Designing a minibinder against Ribonuclease VapC

The target was Ribonuclease VapC from Actinomycetota: MALSFVLDTSVVKRPGRPEVRAAVEPLARSGQLGRARIRDLEVGYSARNADEWDLLVGALDAFSALENTAAHVNRALQVQRLLAARGQRGRKIPDLLIAAAAEELGITVLHYDADFDLIASVTGHMCRWVVPAGSIE

The starting minibinder was: MLSEEEKKAFKEARKFFKDLAKGKLSKLSKKELKKEFKKFYKLFKKNGISTEILDLVELAYIQN

The two are predicted to dock like this:
Amino acid sequence: MALSFVLDTSVVKRPGRPEVRAAVEPLARSGQLGRARIRDLEVGYSARNADEWDLLVGALDAFSALENTAAHVNRALQVQRLLAARGQRGRKIPDLLIAAAAEELGITVLHYDADFDLIASVTGHMCRWVVPAGSIE
Amino acid sequence: MLSEEEKKAFKEARKFFKDLAKGKLSKLSKKELKKEFKKFYKLFKKNGISTEILDLVELAYIQN
């Protein structure tokens, strides 16, 4: 089944709020929801040994991975330059790469991180706040 | 260092997630899957490992 959404870790960091669960669960159960492969590095960052690394990163195998290519790196660089020209520097590297992959494949980034909206203002890639901005916290 | 029991439990958990992703566990009921997940939550917490990943897997494969 082809992916329609990639879940950003900004959503996972929010506690198990009913409205977040309600937004995520149907997409996950239908098999439309993937993970950004580059985020596996962030998950593995905290591992104290290979066994923990295998466990943490291995749990992500439950989701289809959205990979990054050289073309995505090149696009992320272009977007970074365009953002700098607008005075909007400082976007995180994984956000730029995830957005580039989503743009290429027509996949929606499901998030709770305004950086994706900002990147989308340059690229037009599809992204969606999992719940309205500012409605939780 | 992990104990031999902990190493075995980690290996079983990794296999479970891999099998889940490959559809090899489709014969298990939701009740059986929840039982396995409670075991993994305990394992992660005992070892100081973030459970955020398990929350995501639960949403995808195991619901209330």

All structures and binding outcomes described here were computed predictions, not measurements.

The first candidate combined A13L and I53Q. The binder's Ala13, in helix 1, only grazed the target's Leu55, while Ile53, in helix 3, rested against the target's Val43, Ala59 and Leu60. With both swaps applied, predicted binding was reduced. No reliable bound arrangement emerged. A polar glutamine may suit that greasy patch poorly, though neither swap was tested alone.

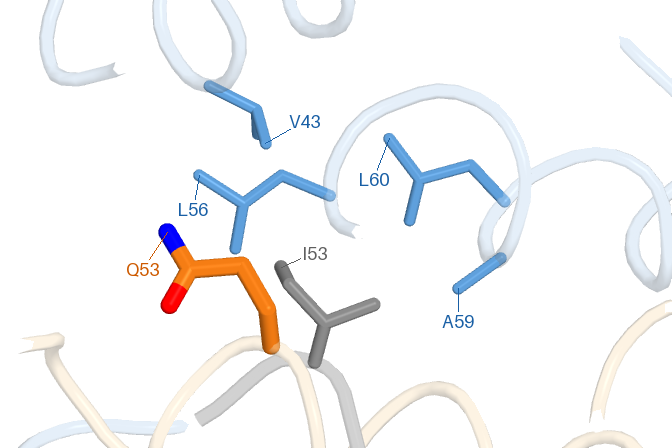
I53Q beside target Val43, Leu56, Ala59 and Leu60, with the old side chain gray, the new one orange and target residues blue. Each close-up shows one of several predicted models, with close polar atoms joined by dashes; the text goes by what most predictions agree on, which may be fewer bonds.

Next came A21L in helix 1 and L59K in helix 3, at positions touching the target's Ala62 and Arg21, respectively. When they were introduced into the current lead, still the starting design, predicted binding declined sharply. The complex could not be modelled with confidence. Crowding by the leucine and repulsion between lysine and arginine were both plausible causes.

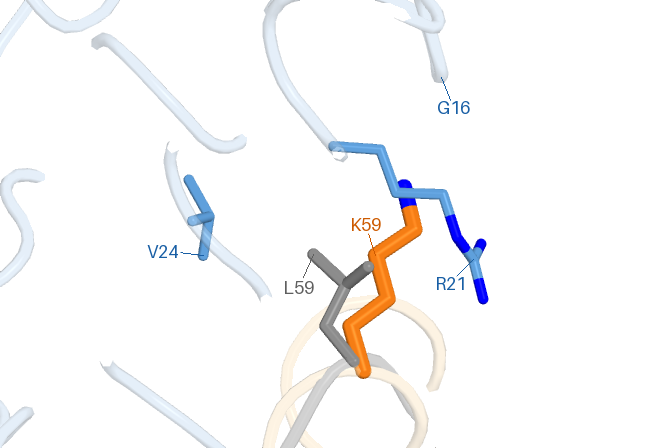
L59K laid onto the earlier design's pose, near target Gly16, Arg21 and Val24.

A21I changed only the alanine facing the target's Ala62. Set against the current lead, this candidate was a weaker predicted binder. Its placement was uncertain, but a branched side chain may need more room than this spot offers.

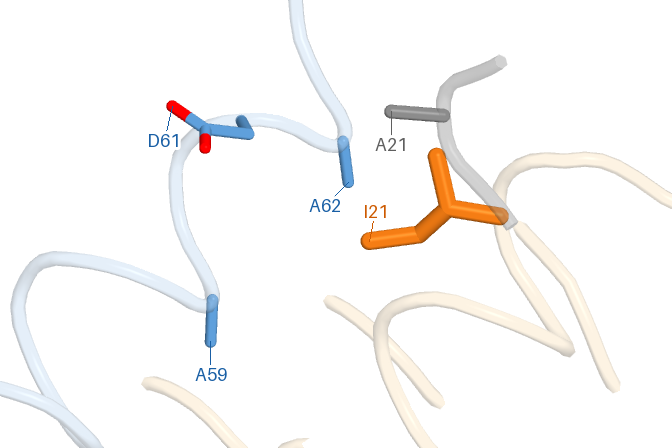
A21I with target Ala59, Asp61 and Ala62.

F44I replaced a helix 2 ring lying against the target's Leu55, and A60I enlarged a helix 3 residue touching the target's Phe63. With the pair, the binder was expected to grip worse. It found no convincing pose, so the loss of the ring could not be told apart from the added bulk.

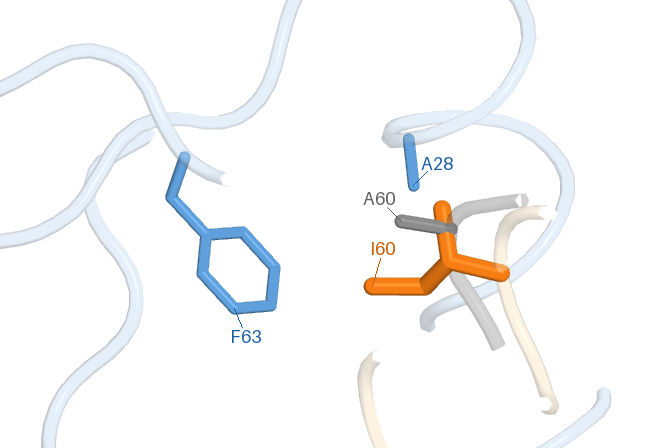
A60I with target Ala28 and Phe63.

F10L altered helix 1, where Phe10 met the target's Asp51, Glu52 and Leu55. With this swap applied, predicted binding was enhanced, and the candidate became the current lead. Leu10 settled against the target's Asp54 and Leu55. The target's Asp61 gained a salt bridge from binder Arg14 and contact with Phe17, and binder Leu43 reached Leu55, although binder Asn47 lost a backbone hydrogen bond to the target's Arg48. The smaller hydrophobic side chain probably let the helix seat more comfortably.

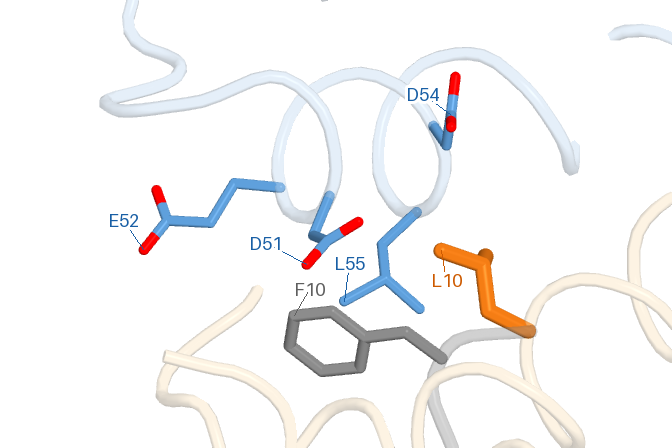
F10L with target Asp51, Glu52, Asp54 and Leu55.

A21I was then tried on this new background, again opposite the target's Ala62. When it entered the current lead, modelled binding declined. Ile21 still touched Ala62, but the binder shifted. Despite some new contacts, its Leu2, Leu10 and Arg14 slipped off the target's Asp51, Asp54 and Gly58, respectively, suggesting that the extra bulk displaced helix 1.

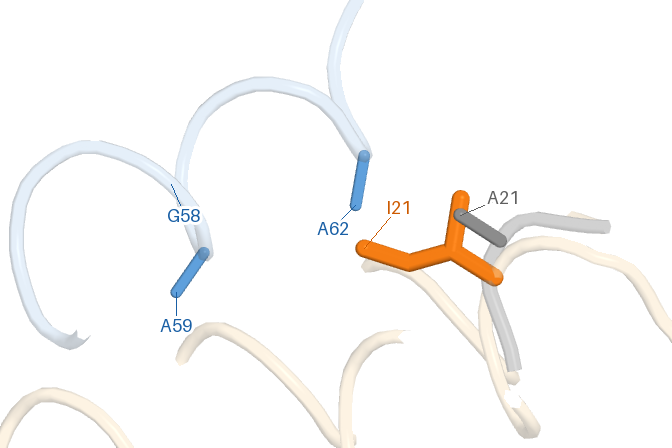
A21I with target Gly58, Ala59 and Ala62, the old binder laid onto the new pose.

K11R came with I49V. Lys11, in helix 1, had no lasting target contact, while the loop residue Ile49 lay against the target's Glu52, Leu55 and Leu56. Set against the current lead, this candidate was a stronger predicted binder, and both swaps were kept. Arg11 found no steady partner, Val49 kept the same neighbours, and binder Arg14 lost a salt bridge to the target's Asp54. These contacts did not explain the gain.

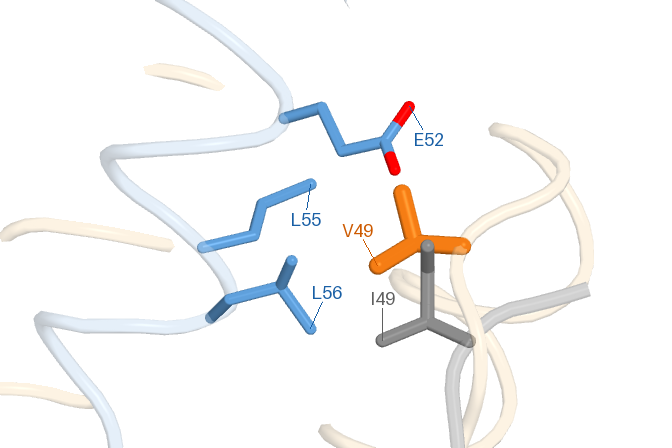
I49V with target Glu52, Leu55 and Leu56.

N47W and L54V changed lightly engaged positions: Asn47 in helix 2 skimmed the target's Arg48 and Leu55, and Leu54 in helix 3 brushed its Ala59. With these swaps, the binder was predicted to grip far worse. No dependable complex was obtained. Tryptophan may have been too large here, or valine, a poorer helix former than leucine, may have unsettled helix 3.

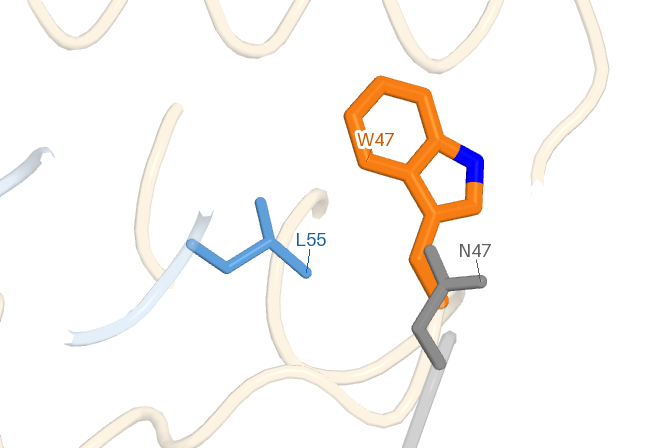
N47W laid onto the earlier design's pose, beside target Leu55.

L59Y and A60Q enlarged helix 3 neighbours that touched the target's Arg21 and Phe63, respectively. With both applied, computed binding was greatly reduced. Tyr59 met the target's Glu25 instead of Arg21, while Gln60 spread across its Ala28, Gly31 and Phe63. Touching more residues need not mean fitting better, and the larger, more polar pair may have disturbed a close hydrophobic fit.

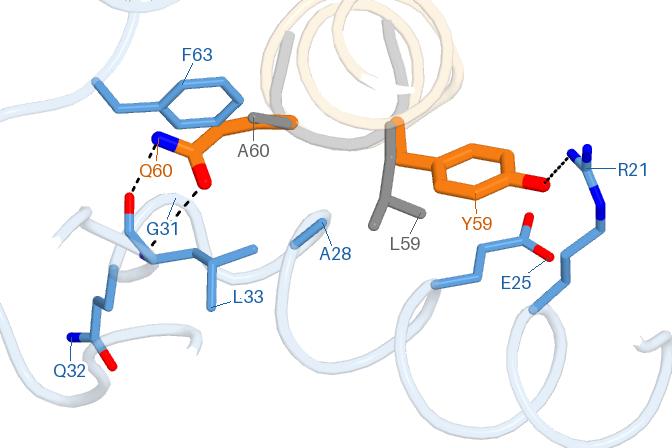
L59Y and A60Q near target Arg21, Glu25, Ala28, Gly31 and Phe63, the old binder laid onto the new pose.

L2F was paired with I53V. Near the binder's N-terminus, Leu2 leaned on the target's Asp51 and made a backbone hydrogen bond to it, while Ile53 covered the target's Val43, Ala59 and Leu60. When these swaps entered the current lead, predicted binding fell steeply. Phe2 touched the target's Asp51 and Leu55 without the hydrogen bond, and the shorter Val53 no longer reached Val43. Either loss could have mattered.

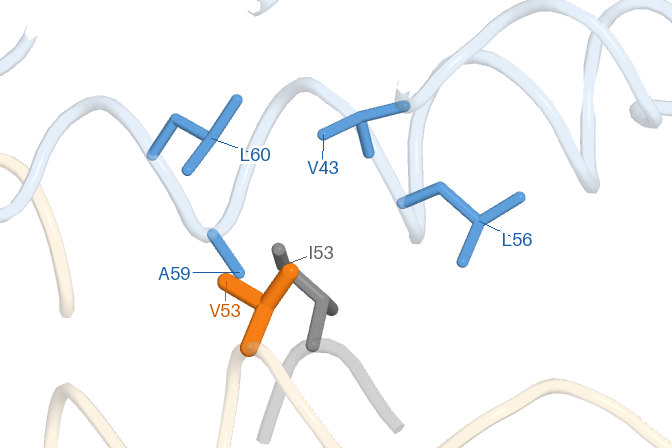
I53V with target Val43, Leu56, Ala59 and Leu60.

M1K and L28Q made two loop residues polar. Met1 had glancing contact with the target's Asp51, and Leu28 formed a backbone hydrogen bond with its Arg29. Compared with the current lead, this candidate was a much weaker predicted binder. Its position on the target was unresolved, and the earlier contacts offered little explanation, since a backbone bond needs no particular side chain.

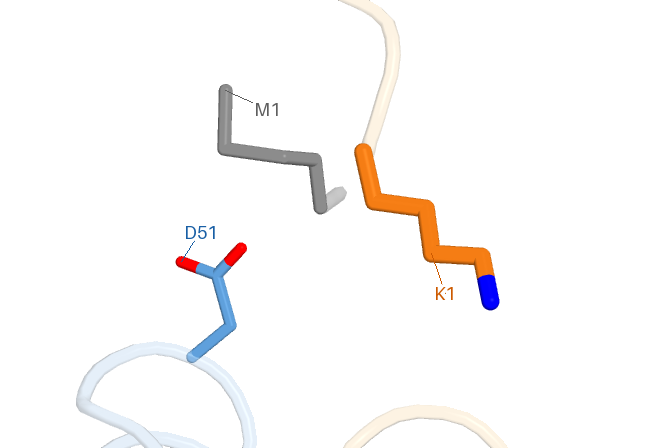
M1K laid onto the earlier design's pose, beside target Asp51.

Q63P changed the binder's C-terminal tail, where Gln63 rested on the target's Glu25. With this swap, the binder was predicted to grip better, and it became the current lead. Pro63 only brushed the target's Arg21, Glu25 and Arg29, but binder Leu59 gained a backbone hydrogen bond to Arg21. Proline restricts the backbone, so it may have helped by shaping the end of helix 3.

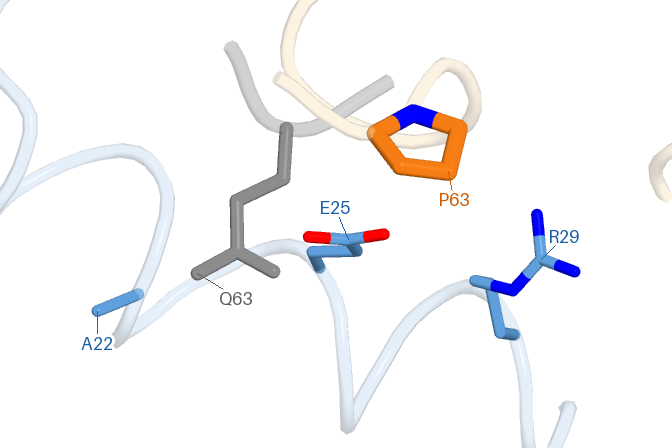
Q63P with target Ala22, Glu25 and Arg29.

A21G removed the methyl group that now sat against the target's Ala62 and Phe63. With it applied, modelled binding was reduced. Gly21 scarcely reached Ala62, binder Gly48 lost its backbone hydrogen bond to the target's Arg48, and binder Tyr61 stopped leaning on the target's Arg29. Alanine apparently filled a space that glycine left empty and isoleucine overfilled.

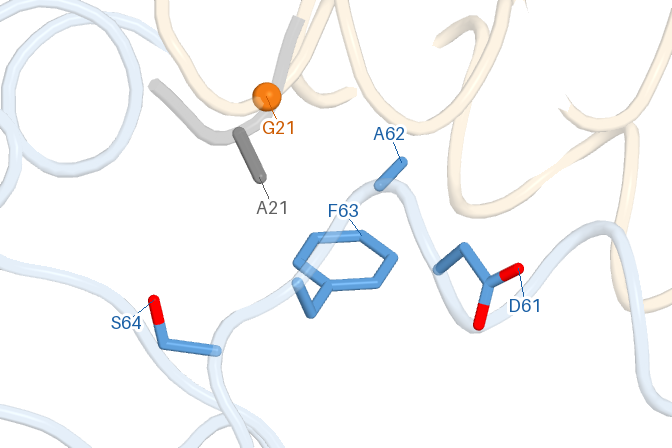
A21G with target Asp61, Ala62, Phe63 and Ser64.

N47F came with Y61F. Asn47 lightly touched the target's Arg48 and Leu55. Tyr61, in helix 3, contacted the target's Ala28, Arg29, Ala62 and Phe63, with hydrogen bonds to Arg29 and the Ala62 backbone. When both swaps entered the current lead, predicted binding declined. Phe47 settled on Leu55, but Phe61 lacked those bonds, and binder Arg14, Gly48 and Val49 lost contacts. Removing the tyrosine hydroxyl plausibly contributed, though its effect was not isolated.

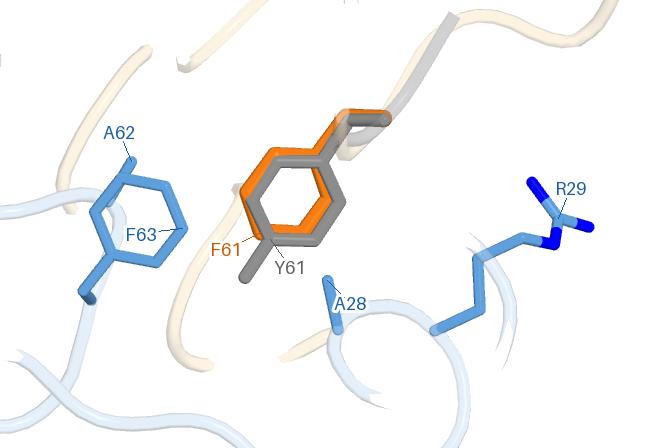
Y61F with target Ala28, Arg29, Ala62 and Phe63.

K7R was combined with I53Y. Lys7, in helix 1, had no consistent partner, while Ile53 sat on the target's Val43, Ala59 and Leu60. Set against the current lead, this candidate was a stronger predicted binder, and both swaps were carried forward. Arg7 formed salt bridges with the target's Asp51 and Asp54, and Tyr53 kept Val43 and Leu60 while trading Ala59 for the target's Val12. Charge pairing, the ring's longer reach or both could account for the gain.

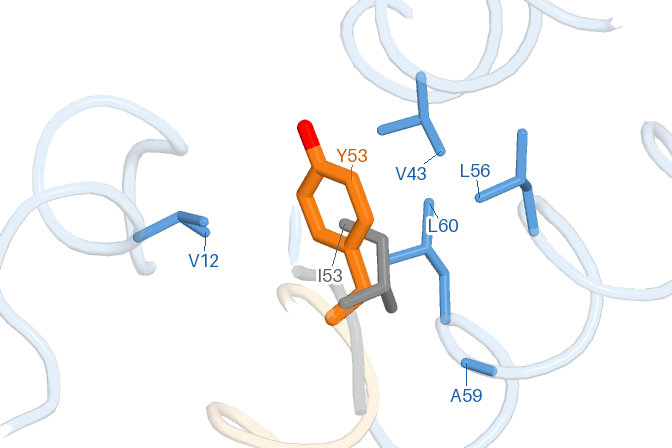
I53Y with target Val12, Val43, Leu56, Ala59 and Leu60.

A60K put a long, charged side chain where alanine touched the target's Phe63. With it, the binder was expected to grip far worse. Lys60 contacted the target's Ala28 and Phe63, and changes spread to helix 1: binder Arg14 replaced Arg7 in bridging to the target's Asp54, and binder Phe17 left the target's Asp61 and Ala62. Lysine probably could not fit this tight, nonpolar site without disturbing the rest.

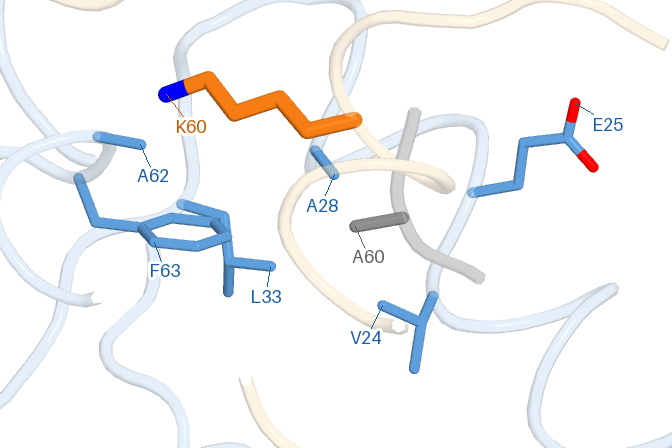
A60K with target Val24, Glu25, Ala28 and Phe63.

Another candidate joined D55I to A60K, both in helix 3. Asp55 had no persistent target contact, and Ala60 faced the target's Phe63. With both applied, predicted binding was greatly reduced. No trustworthy pose emerged, and the added isoleucine apparently did nothing to offset the lysine.

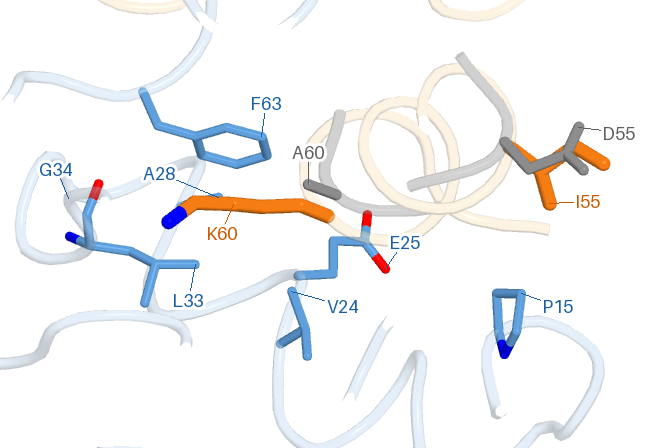
A60K and D55I laid onto the earlier design's pose, near target Pro15, Val24, Ala28 and Phe63.

A21I returned, with Ala21 now nestled against the target's Ala62 and Phe63. When it was introduced into the current lead, computed binding declined sharply. Ile21 kept only Ala62. The salt bridge to the target's Asp54 passed from binder Arg7 to Arg14, and binder Gly48 and Leu59 lost backbone hydrogen bonds to the target's Arg48 and Arg21. Again, bulk here seemed to disturb distant contacts.

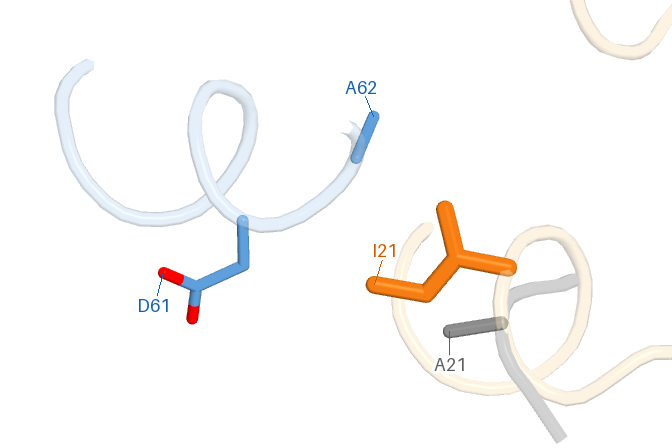
A21I with target Asp61 and Ala62, the old binder laid onto the new pose.

The best design overall carried K7R, F10L, K11R, I49V, I53Y and Q63P. It was predicted to bind far better than the start, with a confidently modelled interface.

Its sequence was: MLSEEERKALREARKFFKDLAKGKLSKLSKKELKKEFKKFYKLFKKNGVSTEYLDLVELAYIPN

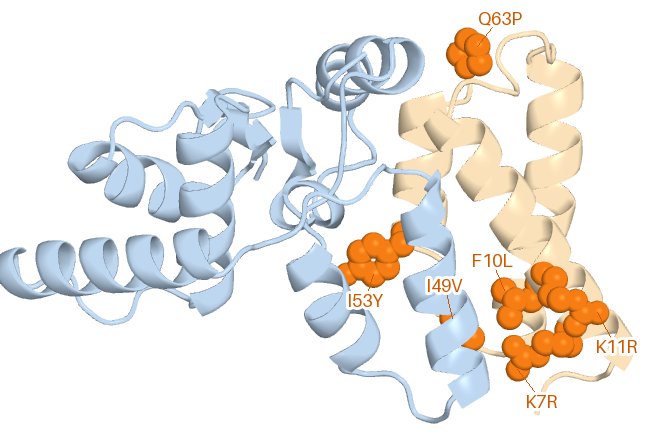
The whole final complex, with the target pale blue, the binder pale orange and side chains that differ from the start as orange spheres.

Against this target, the predictions favor a hydrophobic centre edged with complementary charges. Binder Leu10, Leu43, Phe44 and Val49 gathered around the target's Leu55, with leucine preferred to phenylalanine at position 10. Binder Phe17, Tyr53, Leu56 and Val57 covered the surface around the target's Val12, Val43, Ala59, Leu60 and Phe63, while binder Leu59 lay against its Pro15, Val20, Arg21 and Val24. At the edges, binder Arg7 and Arg14 paired with the target's acidic Asp51, Asp54 and Asp61, and binder Glu52 and Glu58 with its Lys13 and Arg21.

The predictions also favor alanine at binder positions 21 and 60, facing the target's Ala62 and Phe63, and proline at 63. Every candidate that enlarged either alanine fared worse, as did glycine at 21. More tentatively, because the evidence came from paired swaps, they favor a large, mostly nonpolar side chain at 53, leucine at 59 and a hydrogen-bonding tyrosine at 61, and argue against aromatic bulk at 47.